# Fitting a nanobody to a SpoIIAA-like protein

How does a binder cover greasy side chains without stranding the charged and polar groups beside them? That is the problem posed by this site on a SpoIIAA-like protein from Hymenobacteraceae, where helices and loops bring both kinds of chemistry together. All structures and binding changes here are computed, and none is measured in the lab.

Target: MVYYESEYATMKYFERERLVFTQYHGFTPSEELRRILAAVLDLVSTKEVELGLGDSRNMKVIRPADQEYINTVWFPEFLRLSKIRKSASIESTDVFNRMATKNILQTIGDRIPFEFQYFDSLKEACHWLGVDPAILSQ

Starting nanobody: QVQLQESGGGLVQAGGSLRLSCAASGYSISNFYLGWYRQAPGKEREFVAAITTGGSTEYADSVKGRFTISRDNAKNTVYLQMNSLKPEDTAVYYCAASDVVRGDGTYWGQGTQVTVSS

Predicted complex (target, then binder):
């Protein structure tokens, strides 16, 4: 099920697997990023979601103001609403994005209560999550 | 639109040093993440060094300890100090800038040639 879609992201919910799969690309404007983040909160608060998978390979830098928003506004709400127990991510090939992501993790990483890990491929991430990677081809 | 102009390239003997500069015009770099990339003949462009708006840095493993990226926002310039140069450092060096406030993409300079002779 496509839960959210824009020029900058596609978010799919897989009910059987209890998985949210979000793919990002490009340089996301702040308004769009807030819509994506709000869609995540809506999904985790209204559906059975236990697994997360993020594909940031084609994502560009996250603005410092948006990093602060994630750390101080969005993440506390996500923790309150979410039942996610495992989340996998594929890092961006863009060094500026990876530096932004590192800053976020330095701020919130100790407060992540679920298993979180980076992978080199969607296939490896799916195996770690315990889901069939073939479902992502939809 | 920000324009980037590299300078400071040239021919240098192995073990020598060069300092590259990238002067920006059109916009202040204070809102930009900045970086250096290089491309050797027959190879893909590769990451060298990057610096955030807050001054945090990242380096490719091949240049750690030898190269230093810095920025001078008052002069609208980013620098790459290259020490202990090796023939393998021979490449065209490109300045890169990404506006982390406006989000209108990544800007590239035209490049400056660095040649390290043995």
């Amino acid at each position: 099920m496509v839960y959210y879609e824009s020029e900058y992201a596609t978010m799919k919910y897989f009910e059987r697997e209890r998985l949210v799969f979000t793919q990002y690309h490009g340089f996301t404007p702040s308004e769009e990023l807030r819509r994506i983040l709000a869609a995540v909160l809506d999904l985790v608060s209204t559906k059975e979601v236990e697994l997360g998978l993020g594909d940031s390979r084609n994502m560009k830098v996250i603005r410092p103001a948006d990093q602060e928003y994630i750390n101080t506004v969005w993440f506390p709400e996500f923790l309150r609403l979410s039942k996610i127990r495992k989340s996998a991510s594929i890092e961006s090939t863009d060094v500026f994005n990876r530096m932004a992501t590192k800053n976020i993790l330095q701020t919130i990483g100790d407060r992540i209560p679920f298993e979180f890990q980076y992978f080199d491929s969607l296939k490896e991430a799916c195996h770690w999550l315990g889901v069939d990677p073939a479902i992502l081809s939809q | 639109q920000v324009q980037l102009q590299e300078s400071g390239g040239g021919l240098v003997q192995a073990g020598g040093s060069l300092r590259l500069s990238c002067a920006a015009s059109g916009y202040s770099i204070s809102n930009f993440y900045l970086g250096w990339y290089r491309q050797a003949p027959g190879k893909e462009r590769e990451f060298v060094a990057a610096i955030t708006t807050g001054g945090s840095t990242e380096y490719a493993d091949s240049v750690k300890g030898r190269f230093t990226i810095s920025r001078d926002n008052a002069k609208n310039t980013v620098y790459l100090q290259m020490n202990s140069l090796k023939p393998e450092d021979t490449a065209v060096y490109y300045c890169a800038a990404s506006d982390v406030v406006r989000g209108d993409g990544t800007y590239w300079g035209q490049g400056t040639q660095v040649t390290v002779s043995s």

Numbering runs sequentially along each chain, without an antibody scheme. The target's helices supply P64, Q67, V95, F96, M99, A100, K102 and N103, and its loops supply F27, K60, V61, R63 and D94. Every substitution is in the nanobody, and each mutant is compared with the parent, the best design up to that point.

## 1. S56W

True or false: relative to the parent, S56W would favor binding?

Prediction: false; it would disfavor binding. The CDR2 serine only grazes target M99. Tryptophan offers far more greasy surface, but the mutant has no reliable modelled pose, so crowding is only a guess. The parent stays.

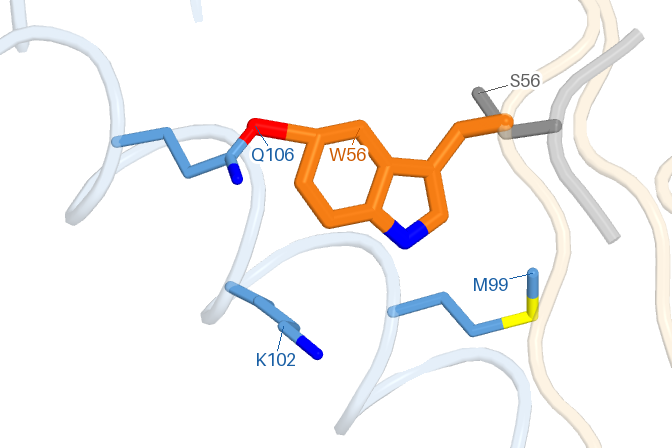
S56W near target M99, K102 and Q106, with the old side chain gray, the new one orange and target residues blue. Each close-up shows one of several predicted models, with close polar atoms joined by dashes; the text goes by what most predictions agree on, which may be fewer bonds.

## 2. Y33W, D99G, G103S

True or false: Y33W, D99G and G103S together change binding very little?

Prediction: false; binding deteriorates. Y33 in CDR1 lies against target V61 and F96 and hydrogen-bonds to Q67. In CDR3, D99 brushes target F27, and G103 brushes F27 and R63. The mutant's placement is uncertain, leaving no way to divide the blame, and it is dropped.

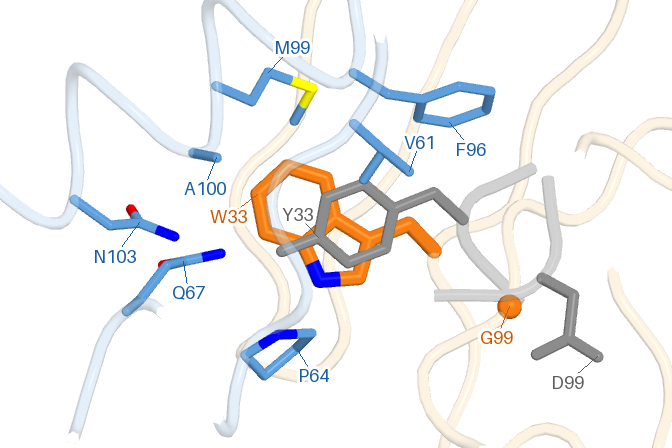
Y33W and D99G, with target V61, Q67 and F96.

## 3. L34W, E58I, V101F

Up, down or flat: binding after L34W, E58I and V101F?

Prediction: down. L34 in CDR1 hardly meets target F96, while V101 in CDR3 makes a backbone hydrogen bond to target R63. E58 in CDR2 rests on target M99 and forms a salt bridge with K102, which isoleucine cannot do. That may contribute, but this triple mutant has no dependable pose. The parent stands.

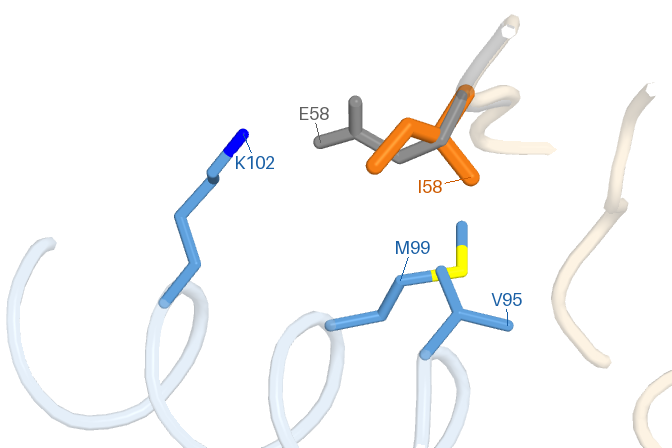
E58I laid onto the parent's pose, near target V95, M99 and K102.

## 4. Y33N

Does Y33N represent an improvement in binding?

Prediction: no; binding is about the same. Asparagine keeps the contact with target F96 but gives up V61 and the Q67 hydrogen bond. Nanobody V100 also leaves target V61, while gaining a backbone hydrogen bond to R63, which may compensate. We keep the tyrosine.

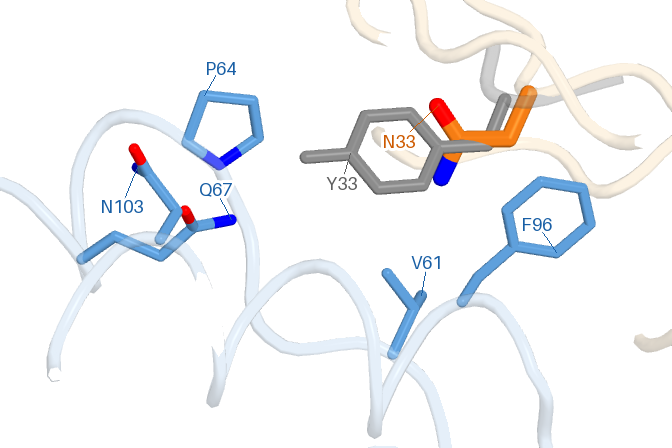
Y33N, with target V61, Q67 and F96.

## 5. R102G

True or false: R102G would favor binding?

Prediction: true, and by a large margin. R102 in CDR3 hydrogen-bonds to target R63 through its backbone. Glycine has no steady contact, but nanobody G103 now makes a backbone bond to R63. Plausibly the flexible glycine lets the loop settle, and removing a positive charge near a target arginine may also help. This mutant becomes the parent.

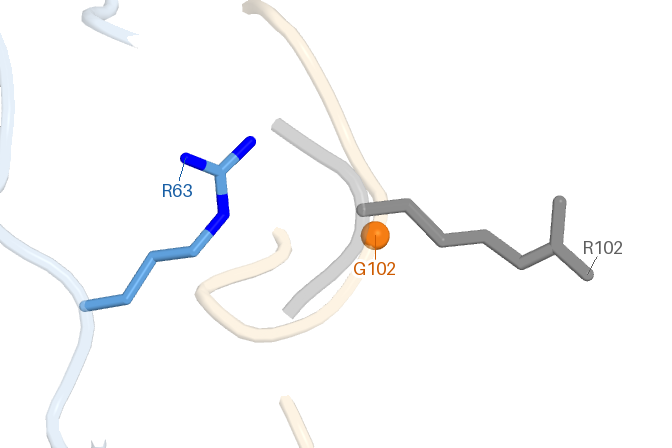
R102G beside target R63.

## 6. T52D, D104R

True or false: T52D with D104R changes binding very little?

Prediction: false; binding deteriorates sharply. At CDR2 position 52, aspartate retains threonine's contact with target M99 and adds a hydrogen bond to N103. CDR3 position 104 skims target F27 with either charge. However, nanobody G103 loses its backbone bond to target R63, a possible cost that we cannot assign to either substitution. The parent remains.

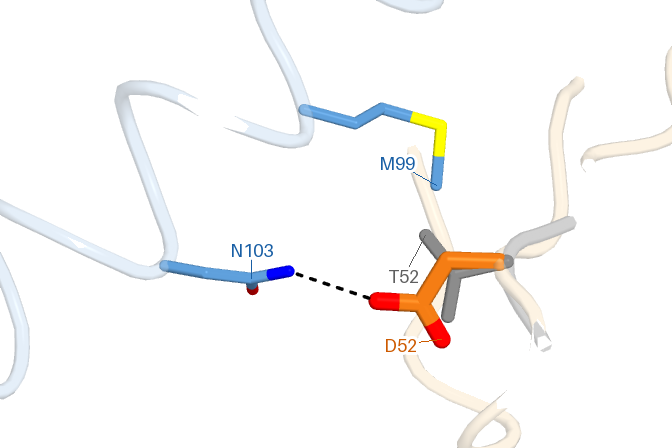
T52D, with target M99 and N103.

## 7. Y33M

Up, down or flat: binding after Y33M?

Prediction: far down. Methionine is greasy but cannot reproduce tyrosine's hydrogen bond to target Q67, and no trustworthy pose emerges. Asparagine lost that bond at little predicted cost, albeit in an earlier parent, so the bond alone is a poor explanation. Y33 stays.

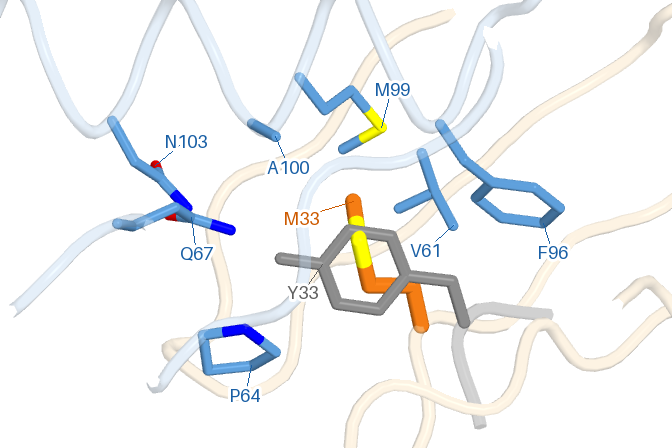
Y33M among target V61, Q67 and F96.

## 8. G105P

Does G105P represent an improvement in binding?

Prediction: no, a large regression. G105 in CDR3 has only a glancing contact with target F27, and the mutant cannot be placed with confidence. Proline restricts the backbone and removes its amide hydrogen, so it may forbid a loop shape that glycine allows. We keep glycine.

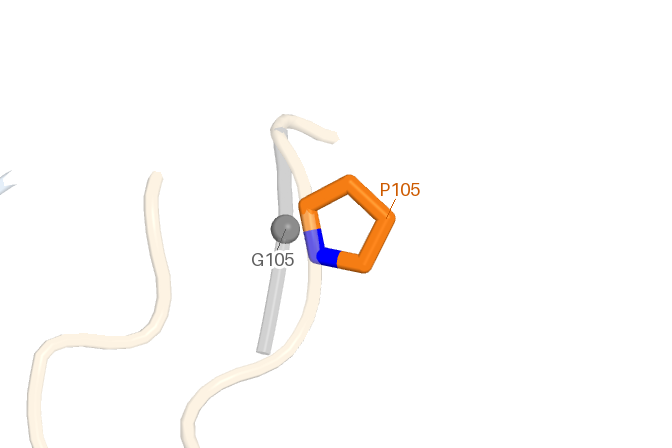
G105P, with no target residue close enough to be drawn.

## 9. G35E, S56A, G105K

True or false: G35E, S56A and G105K together would favor binding?

Prediction: false; they would strongly disfavor it. The original residues, one in each CDR, lightly touch target F96, M99 and F27, respectively. Swapping two glycines for long, charged side chains near aromatic rings could be costly, but the pose is too uncertain to tell. The mutant is set aside.

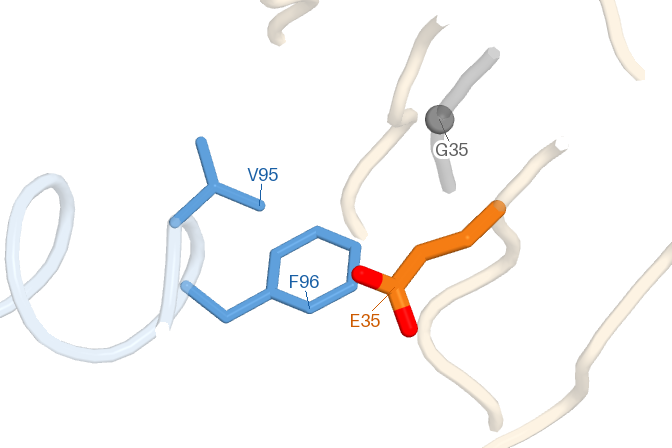
G35E near target V95 and F96.

## 10. Y33V, L34Y, T57S

True or false: Y33V, L34Y and T57S together change binding very little?

Prediction: false; binding falls steeply. Valine lacks the ring and hydroxyl that Y33 presents to target V61, F96 and Q67. L34 is marginal to target F96, as is T57 in CDR2 to target M99. With no settled pose, the contacts cannot single out a cause. The parent is unchanged.

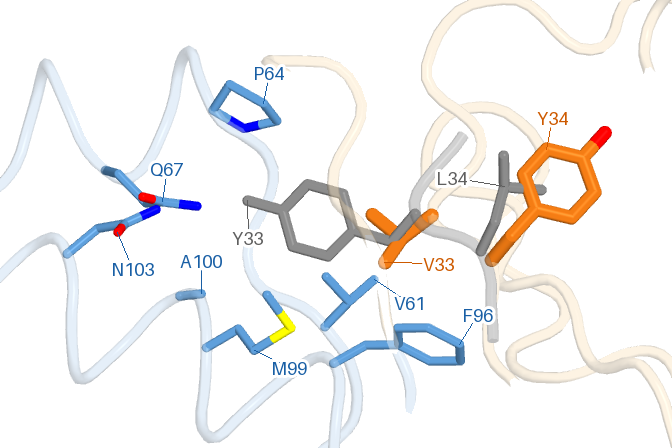
Y33V and L34Y, with target V61, Q67 and F96.

## 11. D99R, V100A, D104L

Up, down or flat: binding after D99R, V100A and D104L?

Prediction: far down. This removes two CDR3 acids at the fringe of target F27 and shortens V100, which nestles against target V61 and P64. Lost hydrophobic cover and altered loop charge are both candidates, but the model offers no firm arrangement to judge them by. None is kept.

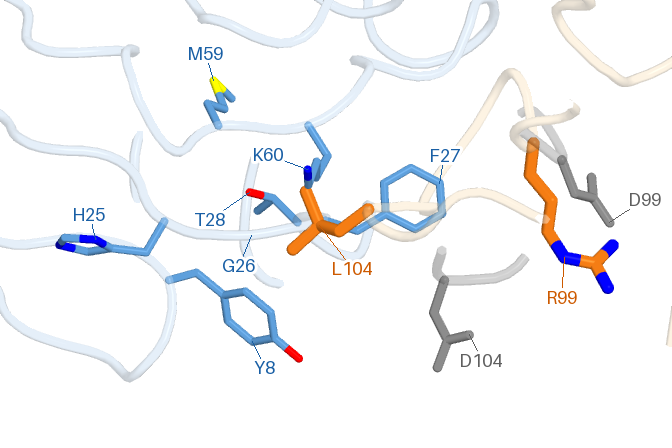
D104L and D99R laid onto the parent's pose, near target F27, M59 and K60.

## 12. T52D, S56D

Does T52D with S56D represent an improvement in binding?

Prediction: no, a regression. D52 again meets target M99 and hydrogen-bonds to N103. D56 extends serine's faint touch on target M99 to N103 and Q106, and nanobody Y33 gains contact with M99. These additions do not explain the decline, though stripping water from two acids may carry a cost. The parent stays.

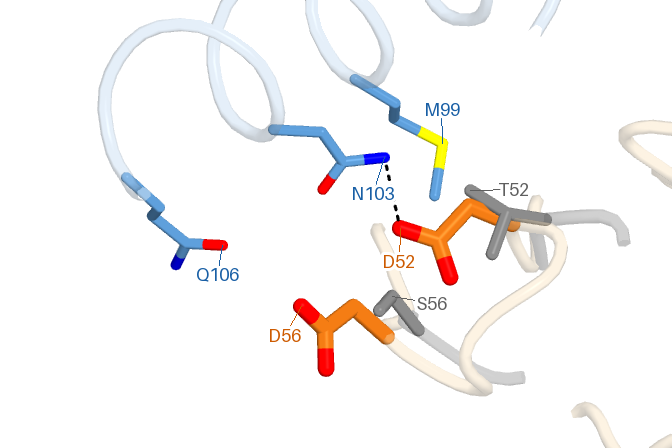
T52D and S56D, with target M99, N103 and Q106.

## 13. Y33W, T52I, V100D

True or false: Y33W, T52I and V100D together would favor binding?

Prediction: false; they would greatly disfavor it. All three positions make close contacts in the parent: Y33 with target V61, F96 and Q67, T52 with M99, and V100 with V61 and P64. Aspartate seems ill suited to that last, nonpolar pair, but the mutant finds no convincing pose and no substitution is isolated. We discard it.

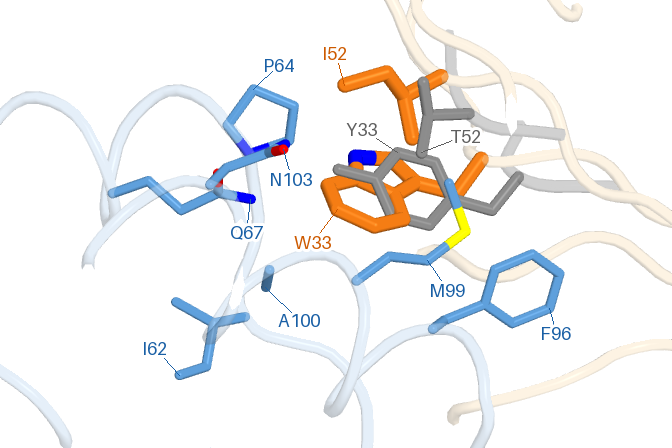
Y33W and T52I, with target Q67, F96 and M99.

## 14. T52D, D104R, T106Y

True or false: T52D, D104R and T106Y together change binding very little?

Prediction: false; binding improves. D52 keeps target M99 and adds the N103 hydrogen bond, while R104 remains peripheral to target F27. In CDR3, T106 scarcely reaches target F96, whereas Y106 fits against F27, K60, V61, D94 and F96. It also hydrogen-bonds to target D94 and the backbone of V61.

Mutant 6 differs only in lacking this tyrosine and fares far worse, so T106Y earns the credit. A ring with a polar tip appears to suit this mixed surface. All three substitutions enter the new parent.

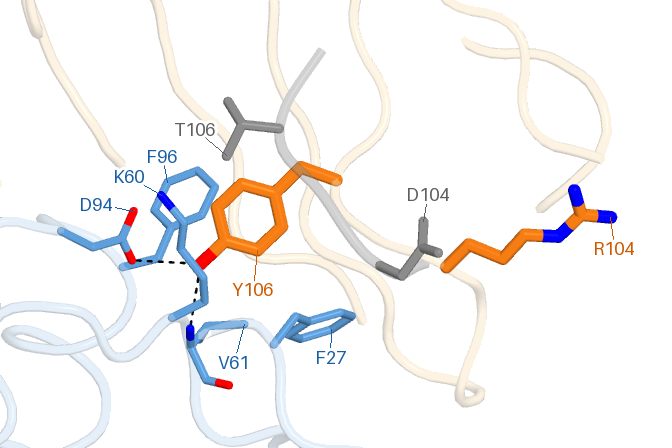
T106Y and D104R, with target F27, K60, V61, D94 and F96.

## 15. Y106Q

Up, down or flat: binding after Y106Q?

Prediction: far down. Glutamine still hydrogen-bonds to target D94 and touches F96, but it loses F27, K60 and V61, including the backbone bond. A polar tip without the broad ring seems insufficient. Y106 stays.

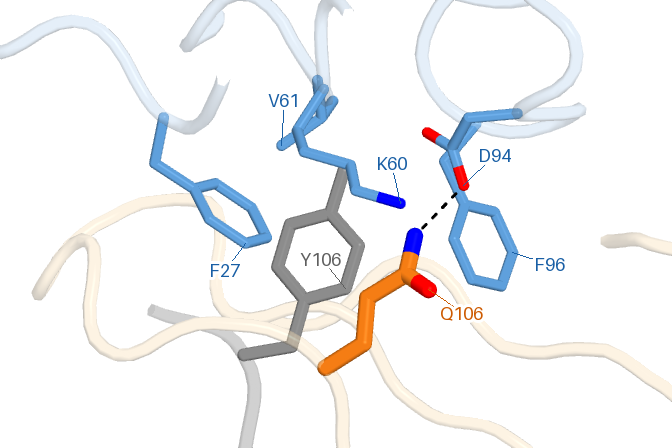
Y106Q among target F27, K60, V61, D94 and F96.

## 16. S56D, S98A

Does S56D with S98A represent an improvement in binding?

Prediction: yes, an improvement. D56 brushes target N103 as well as M99. At CDR3 position 98, alanine sits against target F96 as serine did, and nanobody V100 gains contact with target R63. Removing a hydroxyl beside an aromatic ring may help, but neither substitution is tested alone, and S56D also appears in the less favorable mutant 12. Both pass into the new parent.

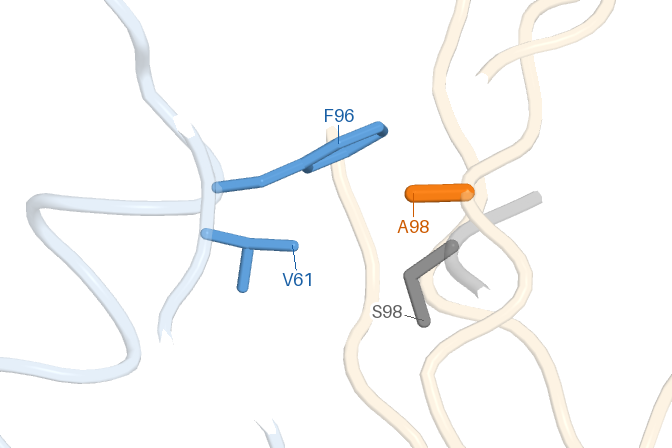
S98A beside target V61 and F96.

## 17. Y33H, A50Q, G102A

True or false: Y33H, A50Q and G102A together would favor binding?

Prediction: false; they would strongly disfavor it. Histidine shortens Y33's reach toward target V61, F96 and Q67, and alanine stiffens the loop where G102 grazes target R63. A50 in CDR2 tucks against target V95, F96 and M99, where glutamine may be too large and polar. Without a credible pose, these remain suspicions. The parent holds.

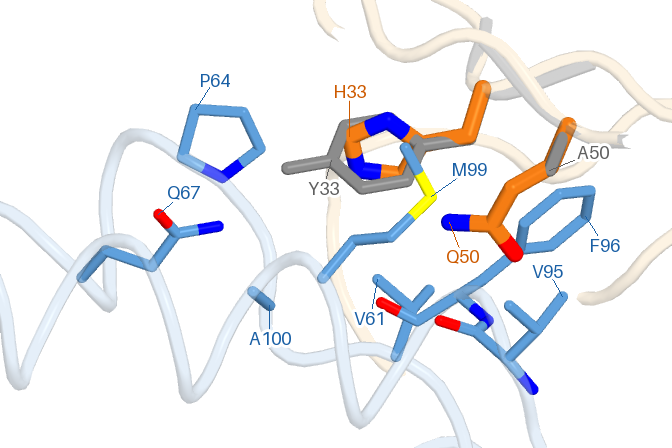
Y33H and A50Q laid onto the parent's pose, near target Q67, V95, F96 and M99.

## 18. L34I, Y106D

True or false: L34I with Y106D changes binding very little?

Prediction: false; binding deteriorates greatly. Position 34 stays marginal to target F96. Aspartate at 106 trades tyrosine's packing and hydrogen bonds for a salt bridge with target K60, and it brings a negative charge close to D94. Nanobody A50 also loses target V95. Given the glutamine result, losing the ring is a likely cause, perhaps compounded by repulsion. The parent is retained.

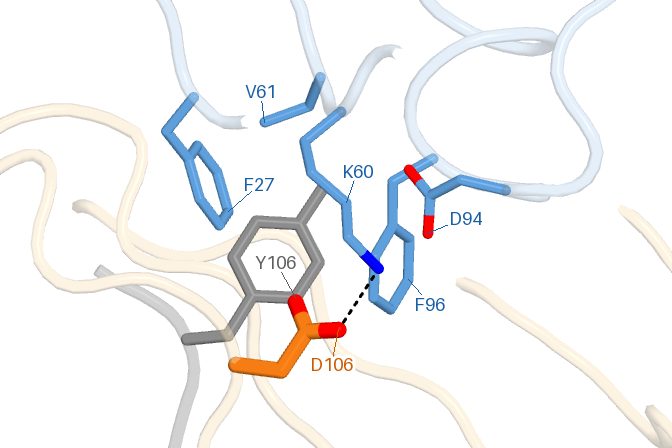
Y106D among target F27, K60, V61, D94 and F96.

## What this target wants

The best design is mutant 16, carrying T52D, S56D, S98A, G102 in place of arginine, D104R and T106Y. Its modelled interface is confident, and it is predicted to bind far better than the starting nanobody.

Final nanobody: QVQLQESGGGLVQAGGSLRLSCAASGYSISNFYLGWYRQAPGKEREFVAAIDTGGDTEYADSVKGRFTISRDNAKNTVYLQMNSLKPEDTAVYYCAAADVVGGRGYYWGQGTQVTVSS

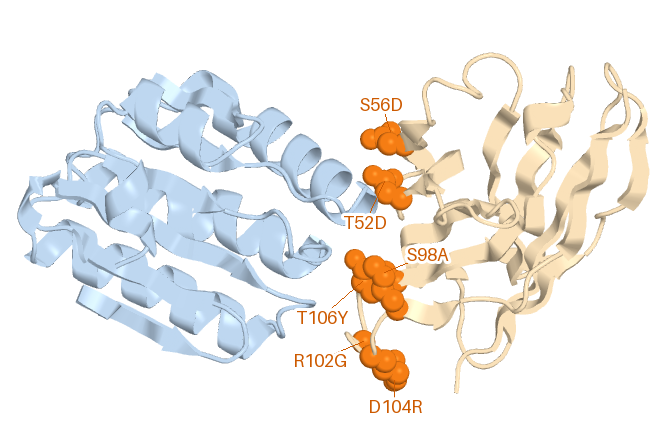
The final complex, with the target pale blue, the nanobody pale orange and side chains that differ from the start as orange spheres.

The predictions most clearly favor two features in CDR3. One is tyrosine at 106, covering the target's F27, V61 and F96 while hydrogen-bonding to D94 and the V61 backbone. The other is glycine rather than arginine at 102, near target R63.

Around these, the favored design meets the greasy helical surface with nonpolar side chains: framework F47 on target V95, the small A50 on V95, F96 and M99, and A98 on F96. Nanobody V100 covers target V61, R63 and P64. Y33 joins packing to a hydrogen bond with target Q67, although asparagine is tolerated there in the starting design. D52 and E58 both rest on target M99, and E58 supplies an acid for target K102. The individual worth of D52, D56, A98 and R104 remains unresolved.

The predictions argue against glutamine and probably aspartate at 106, proline at 105, methionine at 33 and tryptophan at 56. They also caution against counting a new hydrogen bond or salt bridge as a gain before asking what packing or backbone contact is lost with it.